Client: What chemical problem does this site on adenosylcobinamide kinase pose?

Consultant: It mixes hydrophobic side chains with arginines and glycine-rich loops. A binder has to cover the greasy patches while leaving charges and backbone groups with partners or access to water.

Client: The target sequence is: MQLFIGGACAGKRDAVIARFPAAQWWRLDAAQPFSDSQQALVANTPLIITGVLEWLGVALERDDNDALRQQWQRDMAALCQRADELNAALIMIASEVGRGIVPMEPGQRRLRDLNGWFTQDATAQAEQVWYVRHGLVMAVK

The starting minibinder, 79 residues long, is: MDFYELEEELNEAGNILIEKYGFSEEEVNYLLEDFRFFASVGKVKENSEPYKKFLKESDKFLKILEKDGFDVSKLKEAR

This is the structural model for those sequences.
């Protein structure tokens, strides 16, 4: 899996489009499990996953933090394995929490922590990590 | 790490830099973005050129914040 991380308007989508012009795009459905992303896999076709923050915003209503984290770790590993079996490149674009100074709402604490942990777990799963900053794409992993 | 707590620290630090020390929002936004990114990547970053540059640039801002009386320990830990 390749992971693209950067702030809002950093050029993540443009960088991914340039690298994977023939890829299919899958926006996570907030009403469905993360594992539904496997349905978008096509043999020999790159798959780009987006919409993580919005998905987390609904998923957090269904489970506690530890249960969610264990489940998405399993689901990400299974998705990576299935993509490899299909010879399909798997790409994830990390969701940004905001730009610069972000308004702090106490009711958003859980979502902010879950998004940070999801990005950390995706980084651990990824073979390559790209930092996108103002049109620059920099290898970190 | 508590990413919500890191956000609180970054917001307070960013406001001090902009409002008291006159840094541009753009410059501070890049600094905060770097902190968020490198907090999420883990130890793999340590040999990367982007991380070495981040350490140099962030040191400048951390010195100003420390002189202002801001406790920089959590920001240093997040690097």
């Amino acid at each position: 899996m390749q992971l693209f991380i950067g702030g809002a308007c950093a050029g993540k989508r443009d960088a991914v489009i340039a690298r994977f012009p023939a890829a299919q795009w899958w926006r996570l459905d907030a009403a469905q499990p993360f594992s539904d992303s496997q349905q978008a896999l096509v043999a020999n076709t790159p798959l780009i996953i987006t919409g993580v923050l919005e998905w987390l915003g609904v998923a957090l209503e269904r489970d506690d933090n530890d249960a969610l984290r264990q489940q998405w770790q399993r689901d990400m590993a299974a998705l990576c394995q299935r993509a490899d079996e299909l010879n399909a490149a798997l790409i994830m674009i990390a969701s940004e929490v905001g730009r610069g100074i972000v308004p702090m709402e106490p009711g958003q604490r859980r979502l902010r922590d879950l998004n940070g942990w999801f990005t950390q777990d995706a980084t651990a799963q990824a073979e390559q990590v790209w930092y996108v900053r103002h049109g620059l794409v920099m290898a970190v992993k | 790490m508590d990413f919500y707590e890191l956000e609180e620290e970054l917001n307070e630090a960013g406001n001090i830099l902009i409002e008291k020390y006159g840094f541009s929002e753009e410059e501070v936004n890049y600094l905060l973005e770097d902190f968020r990114f490198f907090a999420s990547v883990g130890k793999v970053k340590e040999n990367s050129e982007p991380y070495k540059k981040f350490l140099k640039e962030s040191d400048k801002f951390l010195k100003i914040l420390e002189k202002d009386g801001f406790d920089v320990s959590k920001l240093k830990e997040a690097r």

Consultant: All the structures and binding effects we discuss are computed predictions, not laboratory measurements. Each variant is compared with the parent sequence, meaning the best binder design so far.

Client: What does Glu9Leu do? Glu9, in the binder's first helix, has no lasting contact with the target.

Consultant: The variant ties with the parent sequence in silico and is not kept. Leucine finds no steady partner either, which probably explains the tie.

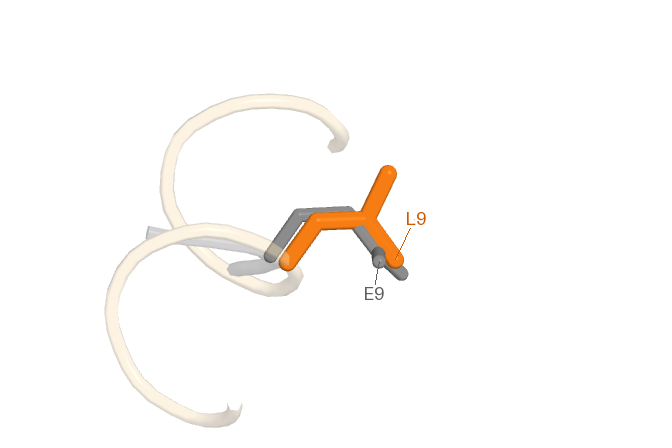
Glu9Leu, with the old side chain gray and the new one orange; target residues, blue in close-ups, are too distant to appear here. Throughout, dashed lines are the polar contacts of just the one model drawn; the text counts only contacts that most of the models share.

Client: And Tyr4Leu, in the same helix?

Consultant: Tyr4 lies against target Met104, Glu105, Pro106, Gln108, Arg109 and Arg112. It hydrogen-bonds to the Glu105 backbone and, through its own backbone, to target Asp113. The variant underperforms badly in silico. No reliable placement of the binder emerges, so I can only infer that leucine is too small to replace the ring.

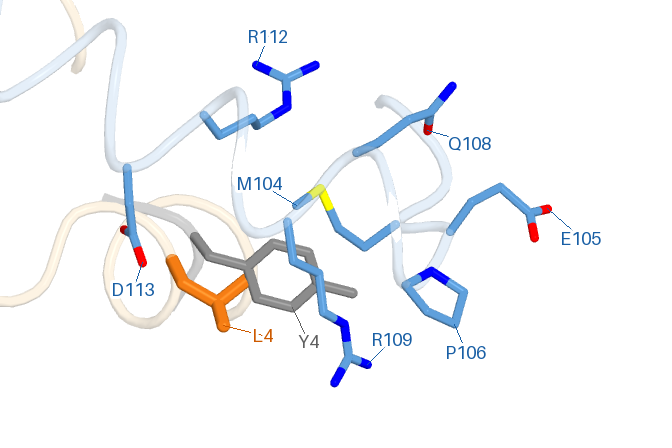
Tyr4Leu beside target Met104, Glu105, Arg109 and Arg112.

Client: What about Asn15Lys with Asn29Ser?

Consultant: Asn15, in the first helix, grazes target Ile101, while Asn29, in the second, rests on target Gly100. The pair outperforms the parent sequence in silico, and both are carried forward. Lys15 settles against Ile101, Ser29 eases away from Gly100, and binder Arg36 gains contact with target Val97 and Gly98. The loop may fit better, though neither mutation can be credited alone.

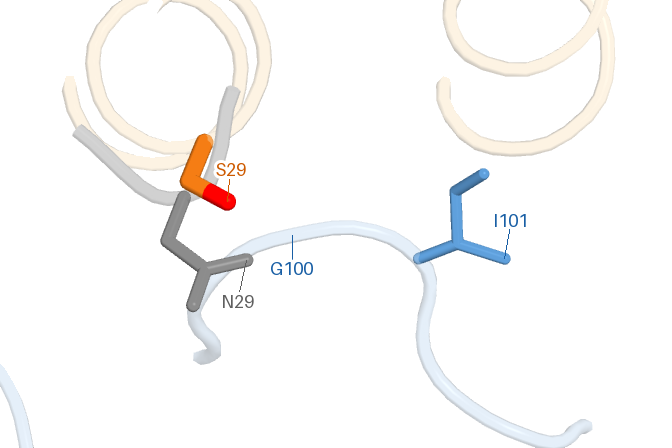
Asn29Ser beside target Gly100 and Ile101.

Client: How does Phe37Ile fare?

Consultant: Phe37, in the second helix, touches Ile5, Tyr131 and Val140 on the target's strands. Isoleucine outperforms it in silico and joins the parent sequence. It keeps Ile5 and Tyr131 and trades Val140 for target Gly6, while binder Glu7 now leans on target Arg112. A compact hydrophobic group may let the helices seat better.

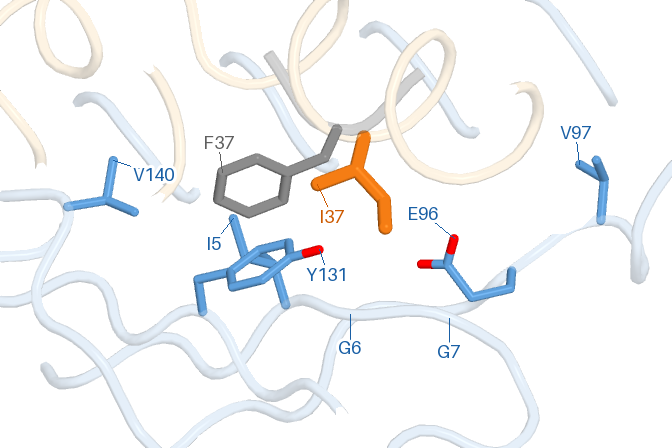
Phe37Ile among target Ile5, Gly6, Tyr131 and Val140.

Client: Suppose Tyr4Glu comes with Asn11Leu?

Consultant: Tyr4 occupies its patch around target Met104 and Arg109. Asn11, further along that helix, touches target Ile101 and hydrogen-bonds to the backbone of target Val102. In silico, this variant underperforms. Glu4 forms a salt bridge with Arg109 but sits near the negative target Asp113 and loses most of the ring's contacts. Leu11 cannot make asparagine's hydrogen bond, so either mutation could be responsible.

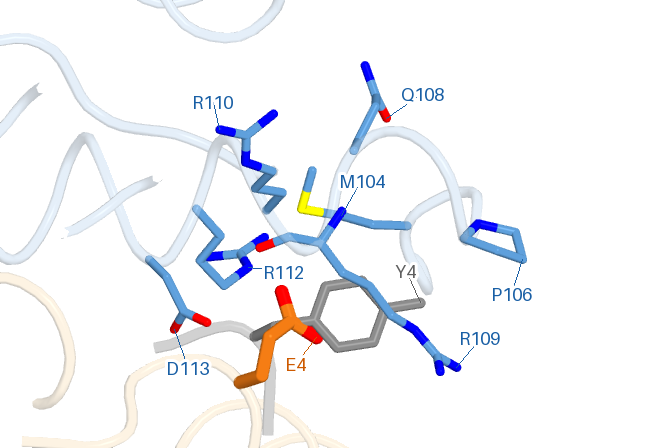
Tyr4Glu near target Met104, Arg109, Arg112 and Asp113.

Client: And Tyr4Trp, at that same patch?

Consultant: It comes out about level in silico, so tyrosine stays. Tryptophan covers the same target residues plus Pro106, without the hydrogen bond to Glu105. That suggests a broad aromatic surface matters more here than the hydroxyl.

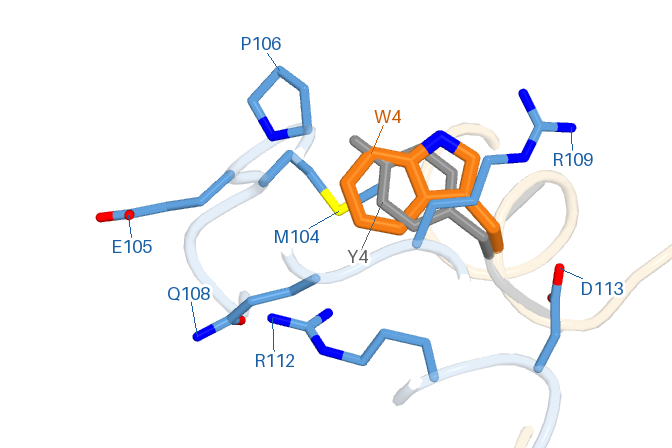
Tyr4Trp with target Met104, Glu105, Pro106 and Arg109.

Client: What happens with Glu7Lys?

Consultant: Glu7, in the first helix, touches target Met104 and forms a salt bridge with target Arg112. The variant underperforms by a wide margin in silico. Lysine hydrogen-bonds to the backbone of target Pro103, but brings a positive charge close to Arg112. Turning attraction into repulsion is the likely cost.

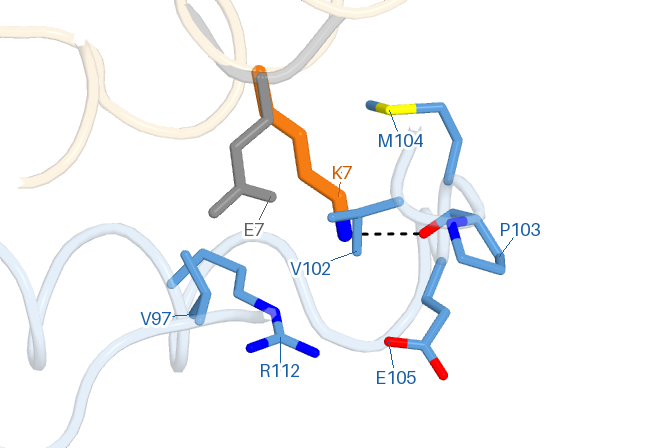
Glu7Lys near target Pro103, Met104 and Arg112.

Client: What of Asn11Trp, where asparagine meets target Ile101 and the Val102 backbone?

Consultant: It underperforms severely in silico. The ring touches target Ile101, Val102 and Pro103, but the hydrogen bond disappears, and binder Tyr4 loses its hold on target Glu105. The bulk seems to disturb neighbouring contacts.

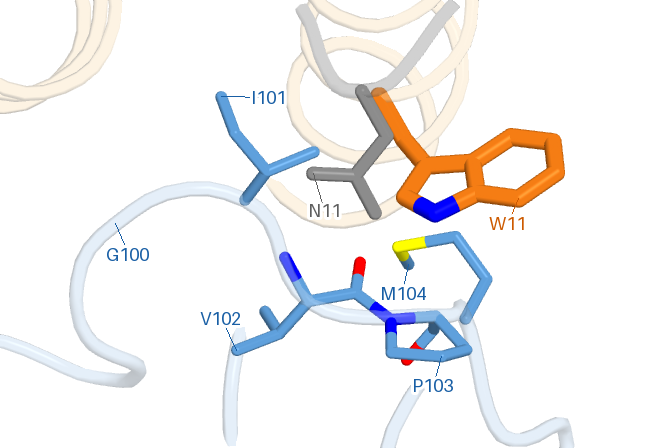
Asn11Trp against target Ile101, Val102 and Pro103.

Client: And Asn11Phe, replacing the same asparagine?

Consultant: This underperforms in silico too, though less sharply. Phenylalanine touches the same target residues as tryptophan and also lacks the bond to Val102. Added hydrophobic contact apparently does not repay that loss.

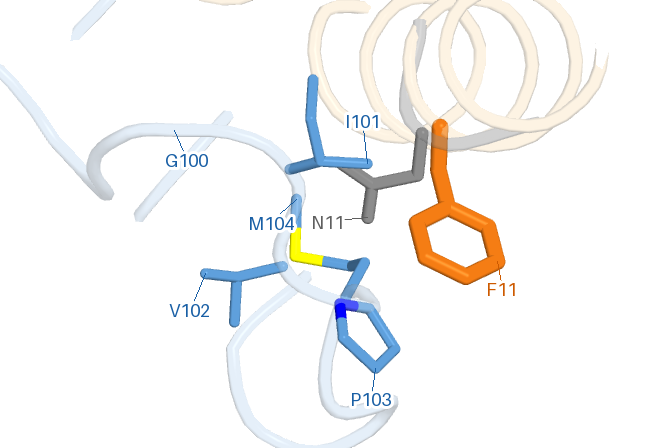
Asn11Phe against target Ile101, Val102 and Pro103.

Client: In the second helix, what do Tyr30Gln and Glu33His do together?

Consultant: Tyr30 touches and hydrogen-bonds to target His134, and Glu33 lies against target Arg99. The combination underperforms in silico. Gln30 bonds to Arg99 and touches target Arg133, while His33 meets target Glu96 and Arg99. Losing His134 could matter, as could removing an acid beside an arginine.

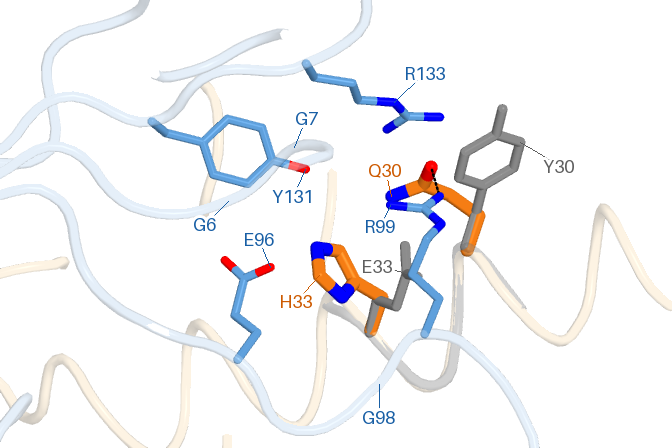
Tyr30Gln and Glu33His near target Glu96, Arg99 and Arg133.

Client: How about Ile37Thr with Val41Tyr?

Consultant: Ile37 contacts target Ile5, Gly6 and Tyr131. Val41, a turn further on, only brushes target Ile5, Thr123 and Val140. The result underperforms the parent sequence in silico. Tyr41 engages valine's neighbours more fully and bonds to the Val140 backbone, but Thr37 loses Gly6. A polar threonine may suit this hydrophobic patch poorly, though its effect is not isolated.

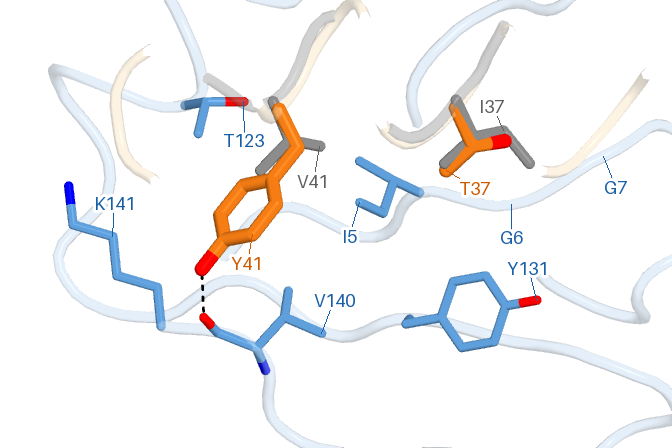
Ile37Thr and Val41Tyr among target Ile5, Thr123, Tyr131 and Val140.

Client: And Asn11Arg with Val41Lys? These alter the partner of target Val102 and the light contact near target Val140.

Consultant: In silico the variant underperforms heavily. The complex has no dependable predicted arrangement, so contacts cannot explain why. Long, positive side chains may be unwelcome on this arginine-rich surface.

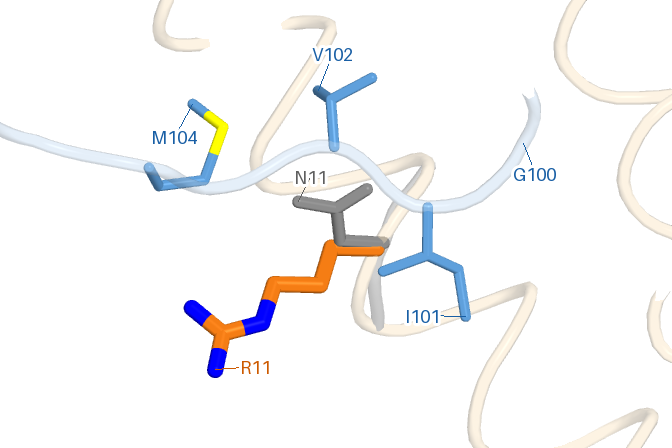
Asn11Arg, overlaid on the parent sequence's pose, near target Ile101, Val102 and Met104.

Client: What comes of Glu7Trp with Asn11Ile?

Consultant: Glu7 pairs with target Arg112, and Asn11 with the target's Val102 backbone. Replacing both underperforms in silico. Trp7 spreads over target Val97, Gly98, Met104 and Arg112, and Ile11 touches target Ile101 and Pro103. Both polar links are gone, which plausibly outweighs the new packing.

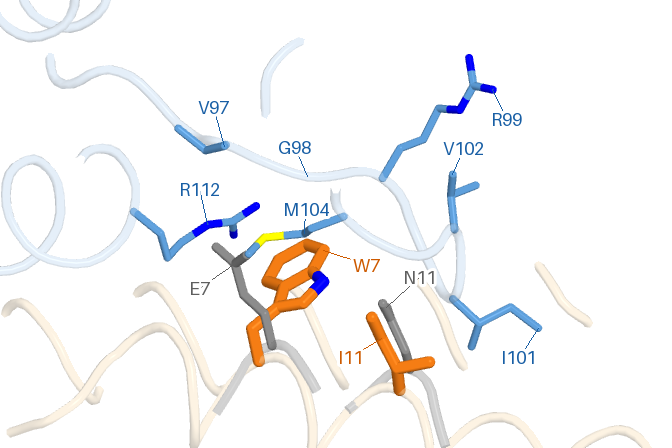
Glu7Trp and Asn11Ile with target Val97, Ile101, Met104 and Arg112.

Client: What does Glu26Asp do?

Consultant: Glu26, in the second helix, makes only glancing contact with target Arg99. The variant outperforms the parent sequence in silico and takes its place. Asp26 forms a salt bridge with Arg99, and binder Glu33, Asp34 and Arg36 gain packing against target Gly7, Tyr131 and Val97, respectively. The shorter side chain probably positions the same charge better.

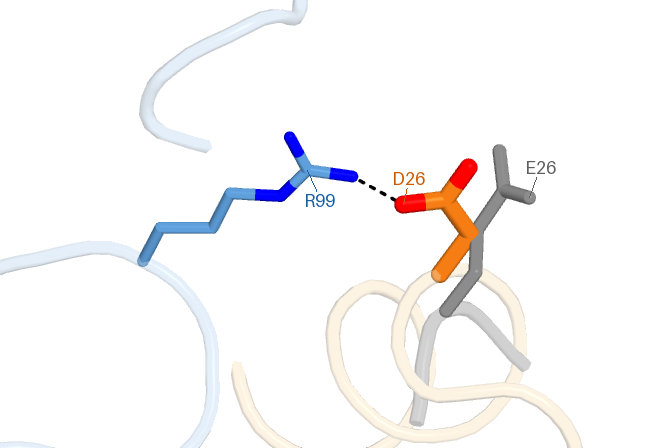
Glu26Asp beside target Arg99.

Client: And Asp26Tyr with Glu33Arg?

Consultant: Asp26 holds that salt bridge, while Glu33 touches target Gly7 and Arg99 and bonds to the backbone of target Gly100. This pair underperforms in silico. Tyr26 hydrogen-bonds to target His134, but the bridge and the Gly100 bond vanish, and Arg33 puts positive charge near Arg99. That arginine appears to prefer acidic neighbours.

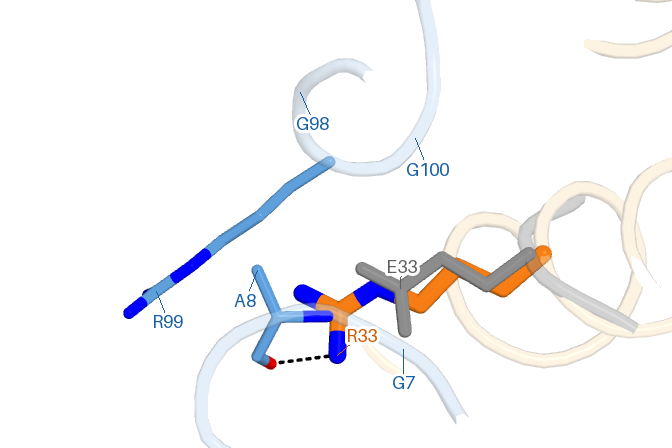
Glu33Arg near target Gly7, Arg99 and Gly100.

Client: How does Asp34Phe turn out?

Consultant: Asp34, also in the second helix, hydrogen-bonds to target Tyr131 and forms a salt bridge with target Arg133. Phenylalanine greatly underperforms it in silico. The ring lies against target Tyr131 and Met138 but supplies neither polar interaction, probably the main cost. Some contacts of the binder's first helix are lost too.

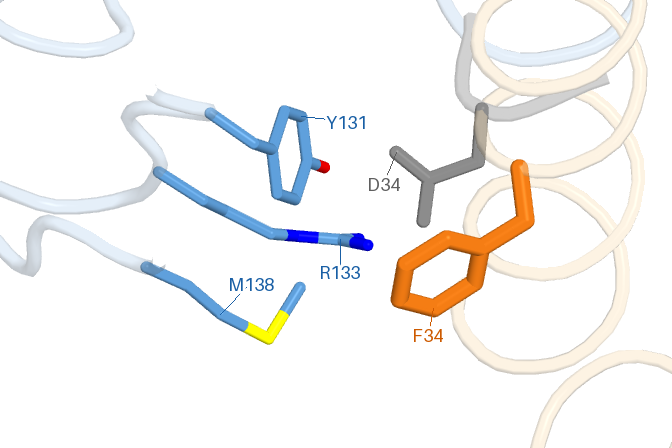
Asp34Phe beside target Tyr131, Arg133 and Met138.

Client: Which design is best overall?

Consultant: The one carrying Asn15Lys, Glu26Asp, Asn29Ser and Phe37Ile. It far outperforms the starting design in silico, and its interface is predicted with confidence.

Its sequence is: MDFYELEEELNEAGKILIEKYGFSEDEVSYLLEDFRIFASVGKVKENSEPYKKFLKESDKFLKILEKDGFDVSKLKEAR

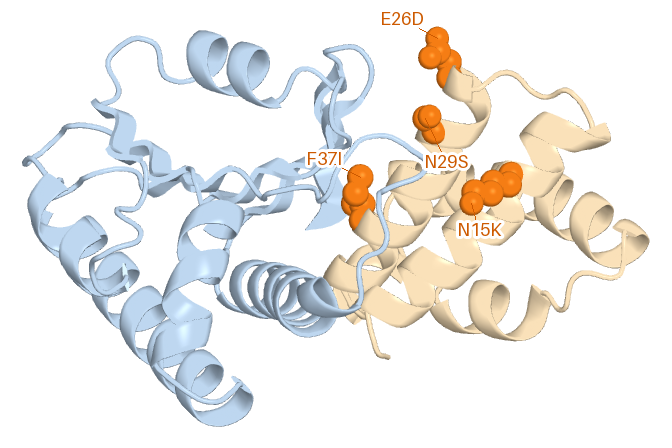
The final complex, with the target pale blue, the binder pale orange and the side chains changed from the start as orange spheres.

Client: So what does this target want from a binder?

Consultant: On the binder's first helix, the predictions favor a large aromatic at position 4, an acid at 7 facing target Arg112, and asparagine at 11 to bond with the target's Val102 backbone. On the second, they favor aspartates at 26 and 34, facing target Arg99 and Arg133, and a compact hydrophobic residue at 37. Lys15 with Ser29 is supported only as a pair, and the case for keeping Tyr30 and Glu33 also rests on combined mutations.

The predictions argue against shrinking position 4, putting bulky rings at 11, and placing positive charges beside the target's arginines. They also disfavor trading the polar links at 11 and 34 for more hydrophobic contact.